# Changing a nanobody against a bacterial DUF2141 domain-containing protein

The target, a DUF2141 domain-containing protein: MFAFAAWVGAAHGAQADSGLSSQINKEGGVIVKVTPRRLAPGAETWEFEVVFDTHTVALAGDPARFSVLVDAQGRTHSPLQWEGDPPGGHHRKGVLRFKPEPGRDGMIELRIEGVGGVPIRLFRWRLP

The starting nanobody, numbered sequentially along its chain: QVQLVESGGGLVQAGGSLRLSCAASGSIFSLNSRGWYRQAPGKQRELVAAITFLEVTFYADSVKGRFTISRDNAKNTVYLQMNSLKPGDTAVYYCNLVYYDMGELHEYWGQGTQVTVSS

The predicted pose of the binder on its target:
Amino acid sequence: MFAFAAWVGAAHGAQADSGLSSQINKEGGVIVKVTPRRLAPGAETWEFEVVFDTHTVALAGDPARFSVLVDAQGRTHSPLQWEGDPPGGHHRKGVLRFKPEPGRDGMIELRIEGVGGVPIRLFRWRLP
Amino acid sequence: QVQLVESGGGLVQAGGSLRLSCAASGSIFSLNSRGWYRQAPGKQRELVAAITFLEVTFYADSVKGRFTISRDNAKNTVYLQMNSLKPGDTAVYYCNLVYYDMGELHEYWGQGTQVTVSS
Repeated sequence: MFAFAAWVGAAHGAQADSGLSSQINKEGGVIVKVTPRRLAPGAETWEFEVVFDTHTVALAGDPARFSVLVDAQGRTHSPLQWEGDPPGGHHRKGVLRFKPEPGRDGMIELRIEGVGGVPIRLFRWRLP
Repeated sequence: QVQLVESGGGLVQAGGSLRLSCAASGSIFSLNSRGWYRQAPGKQRELVAAITFLEVTFYADSVKGRFTISRDNAKNTVYLQMNSLKPGDTAVYYCNLVYYDMGELHEYWGQGTQVTVSS
């Protein structure tokens, strides 16, 4: 089977959402829910709550090492830190913190790589 | 535009090793993933190995433990170290470079390099 496009296309693209509501991706036996918590221009940090939930996959690693934020200008930002549950369980909840982006209209995108064998999960929001 | 140039293919005896390289040049979006695919005569092209921007790796079951993918972002180059080669590894090997820009998939391919493993 030619799996080339399927592998890259299995990176489930985030649906564009004009609000700052939760985004959910269910792939690879892991449910990943991302909720923006603080994205105001004057916030000290930008914060995303992330929940990983599974019955079949041990949740390993540090989300700060396998996540990246793409800002409205297309620039990439590594998380400052993950404040949340440690690795090894089947349910992990915490907050990814980023340096605030200067205020501009546009799309931002959180990328989470490698969870449950899924190369890339994309979560996207339009900034008001 | 992005251009991909593969090198390192050739003829090798079973049990031998080869290292493939794929250098990318042009306007390269930094958040890219790299892959190696192969196609034997009369068969469909198949994924061999892939590596994401954050260096998460994936391997076909048939090559696990024998092949290693790695990348050097300063050189825009992806590598495939192929050890313990078997005649069934004989194929044309293609590299690719893939990224998402604003949700749109962009994909580039090399021309391929022949790997022939003799018994």

Every structure and outcome here is computed, with no binding experiment behind it.

## Leu31 to Val, Tyr100 to Trp, Glu107 to Asp

Is this variant predicted to bind less well than the starting design, our baseline? Yes, far weaker binding is predicted.

In the baseline, CDR1's Leu31 rests on target Val70, Thr76 and Arg111. In CDR3, Tyr100 hydrogen-bonds to target Val8 and Arg111, and Glu107 lies against target Phe4. The variant has no reliable pose, and no single change can be blamed.

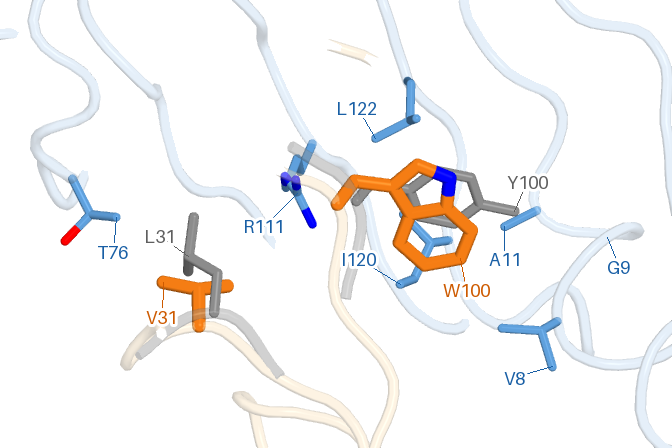
Tyr100 to Trp and Leu31 to Val, overlaid on the baseline pose near target Val8, Thr76 and Arg111, with old side chains gray, new ones orange and the target blue. These views use one predicted model apiece and draw its polar contacts as dashes; a bond that most other predictions lack is treated as absent in the text.

## Leu31 to Arg, Ser33 to Asn, Gly103 to Arg

Do these changes undermine the baseline? Yes, predicted binding falls sharply.

Ser33 in CDR1 touched target Trp7, and Gly103 in CDR3 grazed target Arg124. No convincing pose remains. Both new arginines replace residues near target arginines, so charge repulsion may contribute.

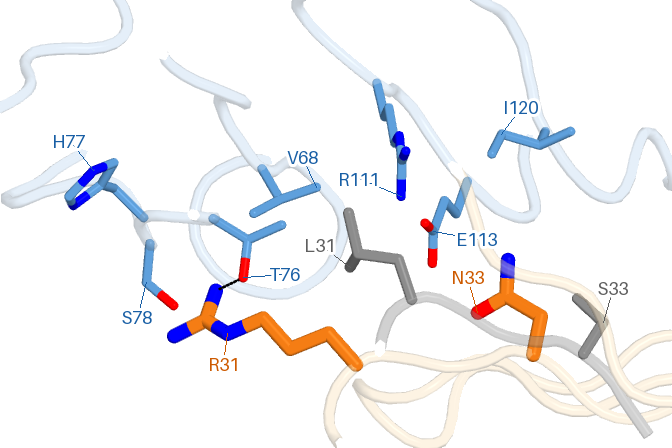
Leu31 to Arg and Ser33 to Asn, with target Thr76, Arg111 and Ile120.

## Tyr100 to Ala

What is the expected affinity change? A decrease.

Besides hydrogen-bonding, Tyr100 covered target Ala11 and Leu122. Alanine has neither ring nor hydroxyl, and the pose becomes uncertain, suggesting that this position needs a substantial side chain.

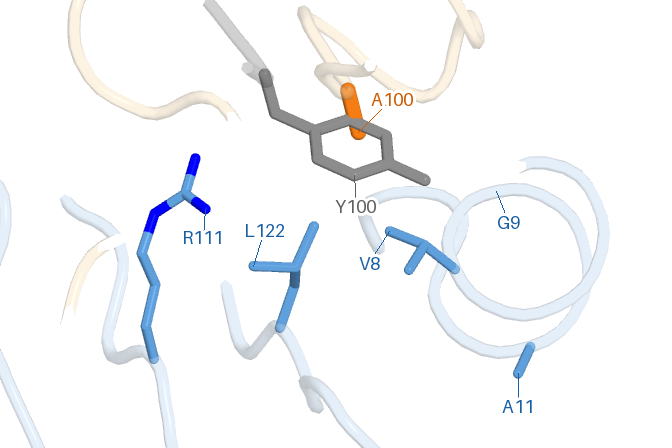
Tyr100 to Ala, with target Val8, Arg111 and Leu122.

## Thr52 to Val

Is this a better, worse or equivalent binder? A far worse one, by prediction.

Thr52 in CDR2 hydrogen-bonds to target Glu113 and sits against Pro119. Valine is similar in shape but has a methyl for the hydroxyl. The model finds no dependable pose, probably because that bond to the carboxylate matters.

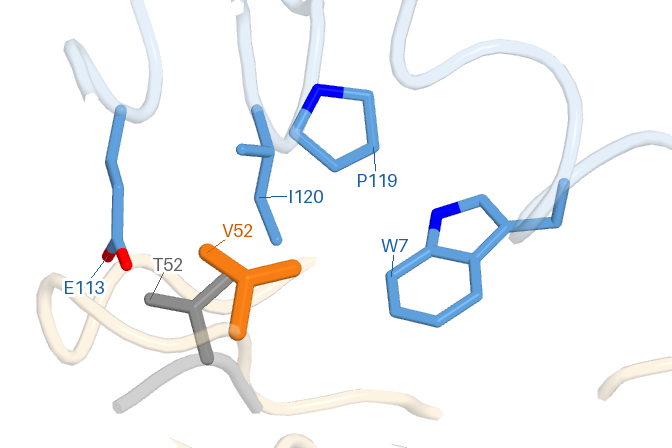
Thr52 to Val, overlaid on the baseline pose near target Glu113 and Pro119.

## Leu31 to Thr, Leu54 to Lys, Val56 to Ile

Could these changes cost the binder some grip? Yes, the modelled grip loosens greatly.

In CDR2, Leu54 lay on target Phe66, Ser67 and Glu113, and Val56 on Glu113 and Gly114. The variant cannot be placed with confidence. Trading two leucines for polar residues may spoil greasy contacts, though the effects cannot be separated.

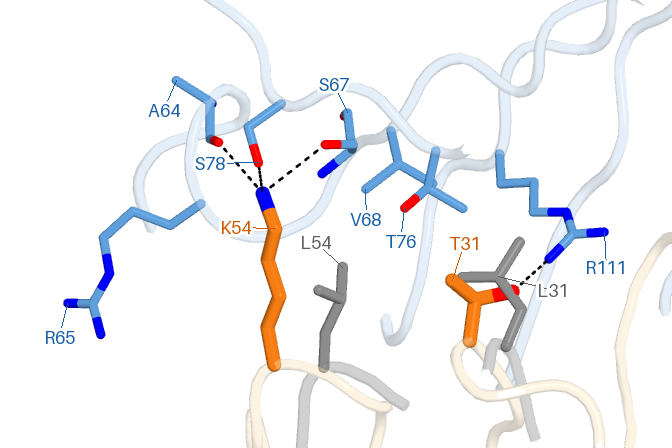
Leu54 to Lys and Leu31 to Thr, with target Ser67, Val68, Thr76 and Arg111.

## Phe58 to Asn, Val98 to Leu

Is the variant with this pair expected to bind less well than the baseline? Yes, much weaker binding is predicted.

Phe58 in CDR2 touched target Trp7, Gly117 and Pro119, while Val98 in CDR3 met target Val8. With no trustworthy pose for the variant, the contacts cannot say why it fails.

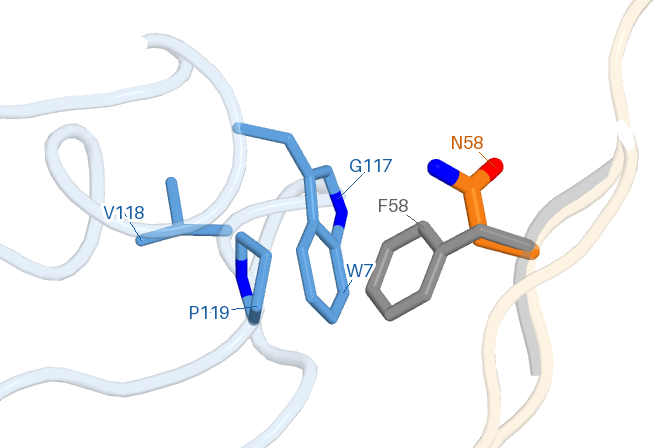
Phe58 to Asn, overlaid on the baseline pose near target Trp7, Gly117 and Pro119.

## Asn96 to Gly, Tyr100 to Phe, Leu105 to Ala

Do these CDR3 changes undermine the baseline? Yes, severely, according to the prediction.

Asn96 brushed target Phe4, while Leu105 and the hydrogen-bonding Tyr100 both met target Val8. Each change removes atoms and no clear pose survives, but which loss matters is unresolved.

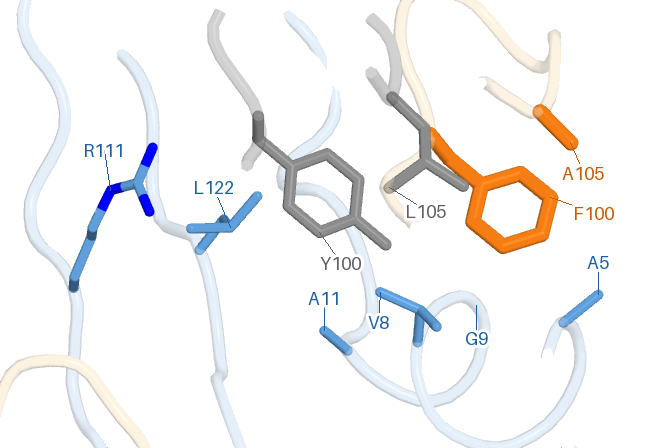
Tyr100 to Phe and Leu105 to Ala, overlaid on the baseline pose near target Val8 and Leu122.

## Ser33 to Ala, Val98 to Leu, Met102 to Arg

What affinity change is expected here? An increase, and this variant becomes the baseline.

Position 33 leaves target Trp7 and lightly touches Pro119 and Ile120. Leu98 reaches target Trp7 and Ile120 in place of Val8, while CDR3's position 102 still only grazes target Arg124. Binder Val56 exchanges target Glu113 for Phe66.

Nonpolar side chains around target Ile120 may help, though the credit is shared. Leu98 also appeared in a failed pair, so context seems to matter.

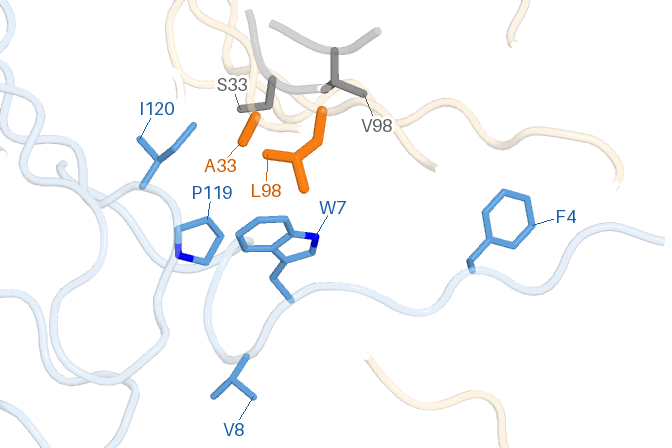
Val98 to Leu and Ser33 to Ala, with target Trp7, Val8, Pro119 and Ile120.

## Glu107 to Gln

Better, worse or equivalent? A better binder is predicted, and Gln107 is carried forward.

Glu107 by now only skims target Ala6, and glutamine makes no lasting contact. The change removes a negative charge, but the contacts do not explain the gain.

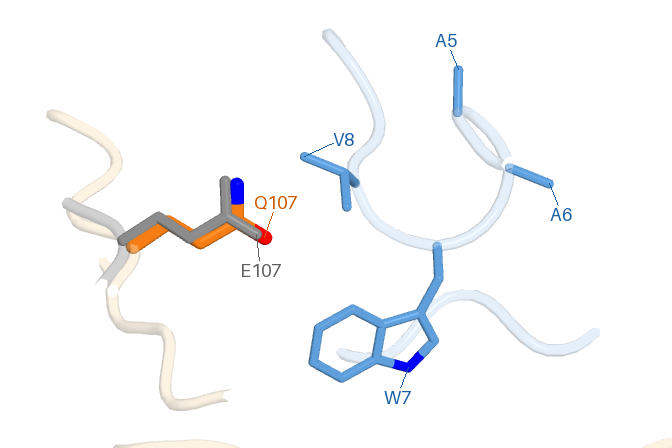
Glu107 to Gln, with target Ala5, Ala6 and Trp7.

## Leu31 to Thr, Leu98 to Val, Gly103 to Arg

Could this set loosen the grip? Yes, considerably in the model, so the baseline stays.

Thr31 hydrogen-bonds through its backbone to target Arg111 but loses Thr76. Val98 trades target Trp7 and Ile120 for Phe4, and Arg103 loses glycine's faint contacts. The binder shifts, and its Tyr100 also leaves target Ile120. The shorter side chains at 31 and 98 may hold the target's strands less well.

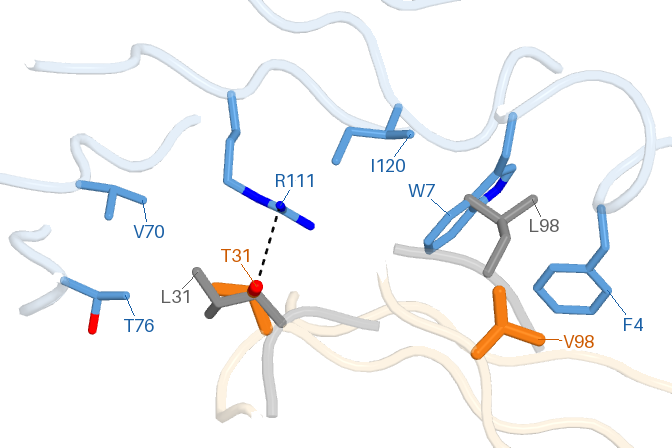
Leu31 to Thr and Leu98 to Val, with target Phe4, Thr76, Arg111 and Ile120.

## Thr52 to Arg

Is the nanobody expected to bind less well with arginine here? Yes, the predicted loss is large.

Arginine could in principle pair with target Glu113, yet no reliable pose emerges. Taken with the valine trial, this suggests that the spot beside target Glu113 and Pro119 needs both small size and a hydrogen-bond donor.

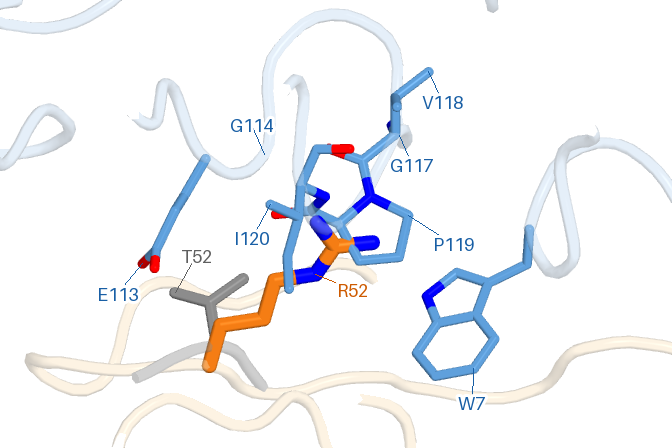
Thr52 to Arg, overlaid on the baseline pose near target Glu113 and Pro119.

## Phe58 to Asn

Does this change, made alone, undermine the baseline? No, it improves predicted binding and is kept.

Phe58 now touches only target Gly117, a contact asparagine preserves, and binder Phe53 gains a backbone hydrogen bond to target Glu113. A small polar residue may suit this glycine-rich loop once the ring has little to cover. Its earlier failure came in a design where the ring also met target Trp7 and Pro119.

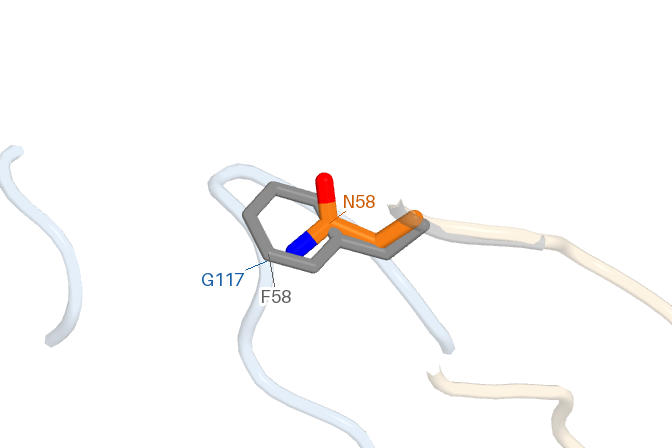
Phe58 to Asn, with target Gly117.

## Leu54 to Phe

What is the expected affinity change? A large decrease.

Leu54 nestles among target Phe66, Ser67, Val68 and Glu113, with a backbone hydrogen bond to the last. Phenylalanine keeps only Val68, and the pose moves. Hydrophobicity alone seems insufficient, as the rigid ring probably fits less well than branched leucine.

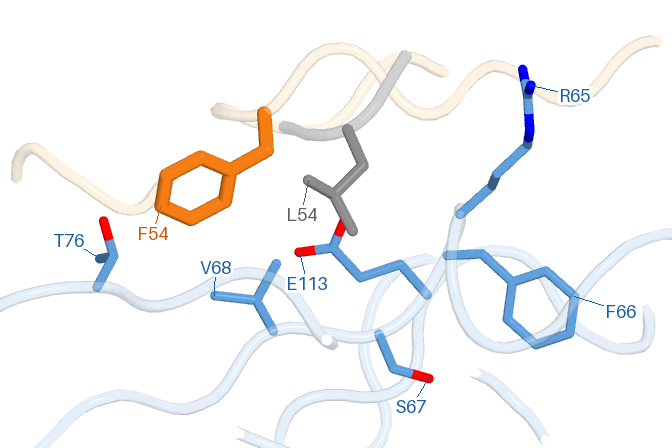
Leu54 to Phe, with target Phe66, Ser67, Val68 and Glu113.

## Tyr99 to Phe

Is this variant better, worse or equivalent? About equivalent by prediction, so Tyr99 stays.

Either CDR3 ring only brushes target Ile120. The pose shifts, but the hydroxyl appears to contribute little.

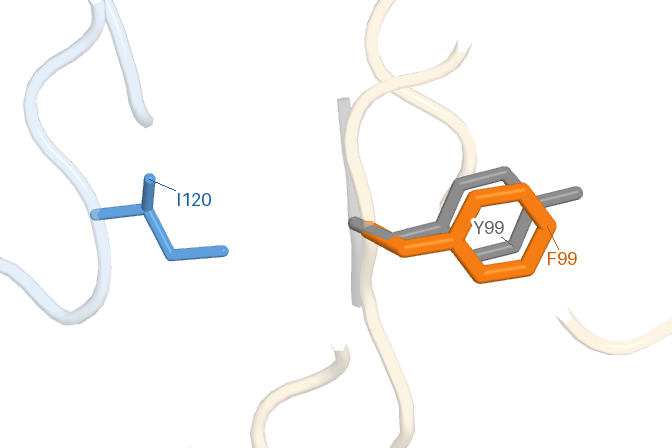
Tyr99 to Phe beside target Ile120, with the old binder overlaid on the new pose.

## Phe29 to Ser, Leu105 to Lys

Could these changes cost some grip? No, the computed grip tightens, and both join the baseline.

Neither position, in CDR1 and CDR3 respectively, touches the target steadily before or after. Binder Asn58 takes over contact with target Gly114 from Val56, and Phe53 loses its backbone bond to target Glu113. These rearrangements do not clearly explain the gain, which may be an indirect effect of making the loops more polar.

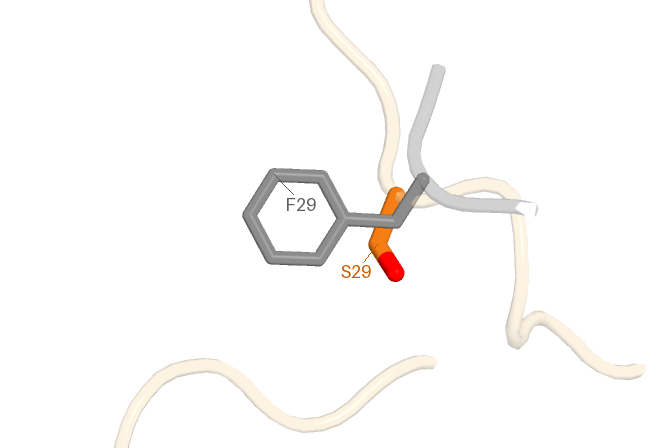
Phe29 to Ser, with no target residue close enough to draw.

## Phe53 to Arg, Tyr100 to Met

Is this variant predicted to bind less well than the baseline? Yes, far weaker binding is expected.

Phe53 in CDR2 rested on target Thr76, whereas arginine merely grazes Glu113. Met100 keeps tyrosine's contacts with target Ile120 and Leu122, but binder Val56 loses target Glu113 and Asn58 loses Gly114. The visible damage is in CDR2, though either change could cause it.

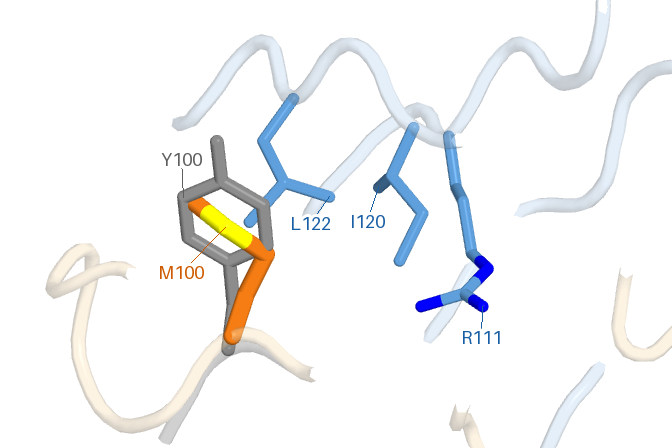
Tyr100 to Met, with target Arg111, Ile120 and Leu122.

## Arg102 to Asn

Does this undermine the baseline? No, predicted binding keeps pace, and Arg102 is retained.

Arginine lightly touches target Glu109 and Arg124, and asparagine only Arg124. The positive charge seems dispensable at this edge of the interface.

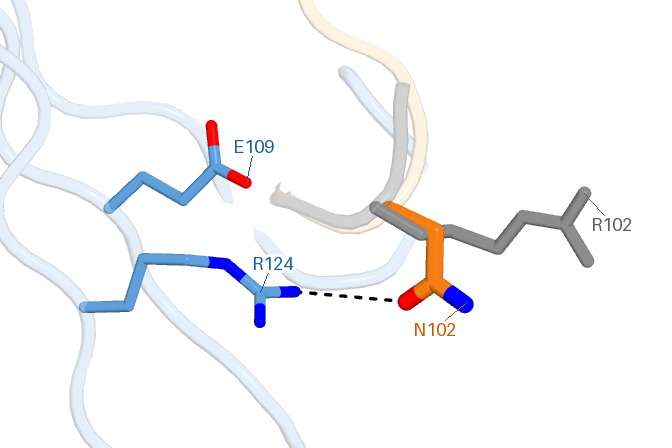
Arg102 to Asn, with target Glu109 and Arg124.

## What this target wants

The best design overall: QVQLVESGGGLVQAGGSLRLSCAASGSISSLNARGWYRQAPGKQRELVAAITFLEVTNYADSVKGRFTISRDNAKNTVYLQMNSLKPGDTAVYYCNLLYYDRGEKHQYWGQGTQVTVSS

It carries Ser29, Ala33, Asn58, Leu98, Arg102, Lys105 and Gln107. Its modelled interface is confident, and it is predicted to bind far better than the start.

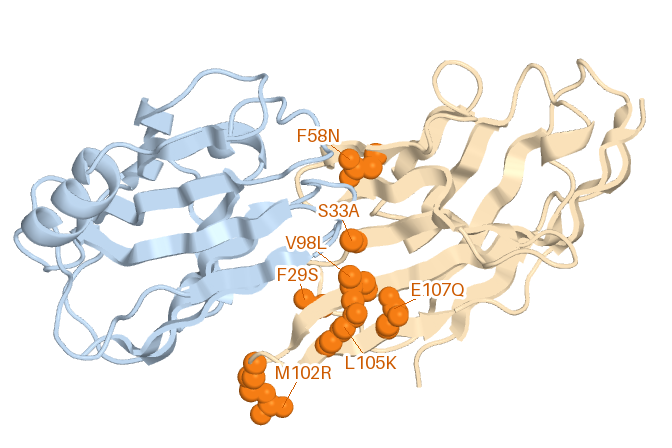
The final complex, with the target pale blue, the binder pale orange and the changed side chains as orange spheres.

The predictions favor a CDR2 built around target Glu113. Thr52 supplies a small hydrogen-bond donor, while Leu54 bonds through its backbone and fits against target Phe66, Ser67 and Val68. Val56 adds nonpolar contact, and polar Asn58 hydrogen-bonds to the backbone of target Gly114.

They also favor nonpolar cover for the neighboring strands: Leu31 on target Val70, Thr76 and Arg111, Phe53 on Thr76, Ala33 and Leu98 around Ile120, and Tyr100 across Ile120 and Leu122. Of these positions, only 100 was changed alone, so the others are less certain.

The models argue against removing the hydroxyl or adding bulk at binder position 52, placing phenylalanine at 54, or shrinking Tyr100 to alanine. Every variant that replaced Leu31 also fared badly, though always alongside other changes. Peripheral positions 29, 102, 105 and 107 appear to accept polar side chains.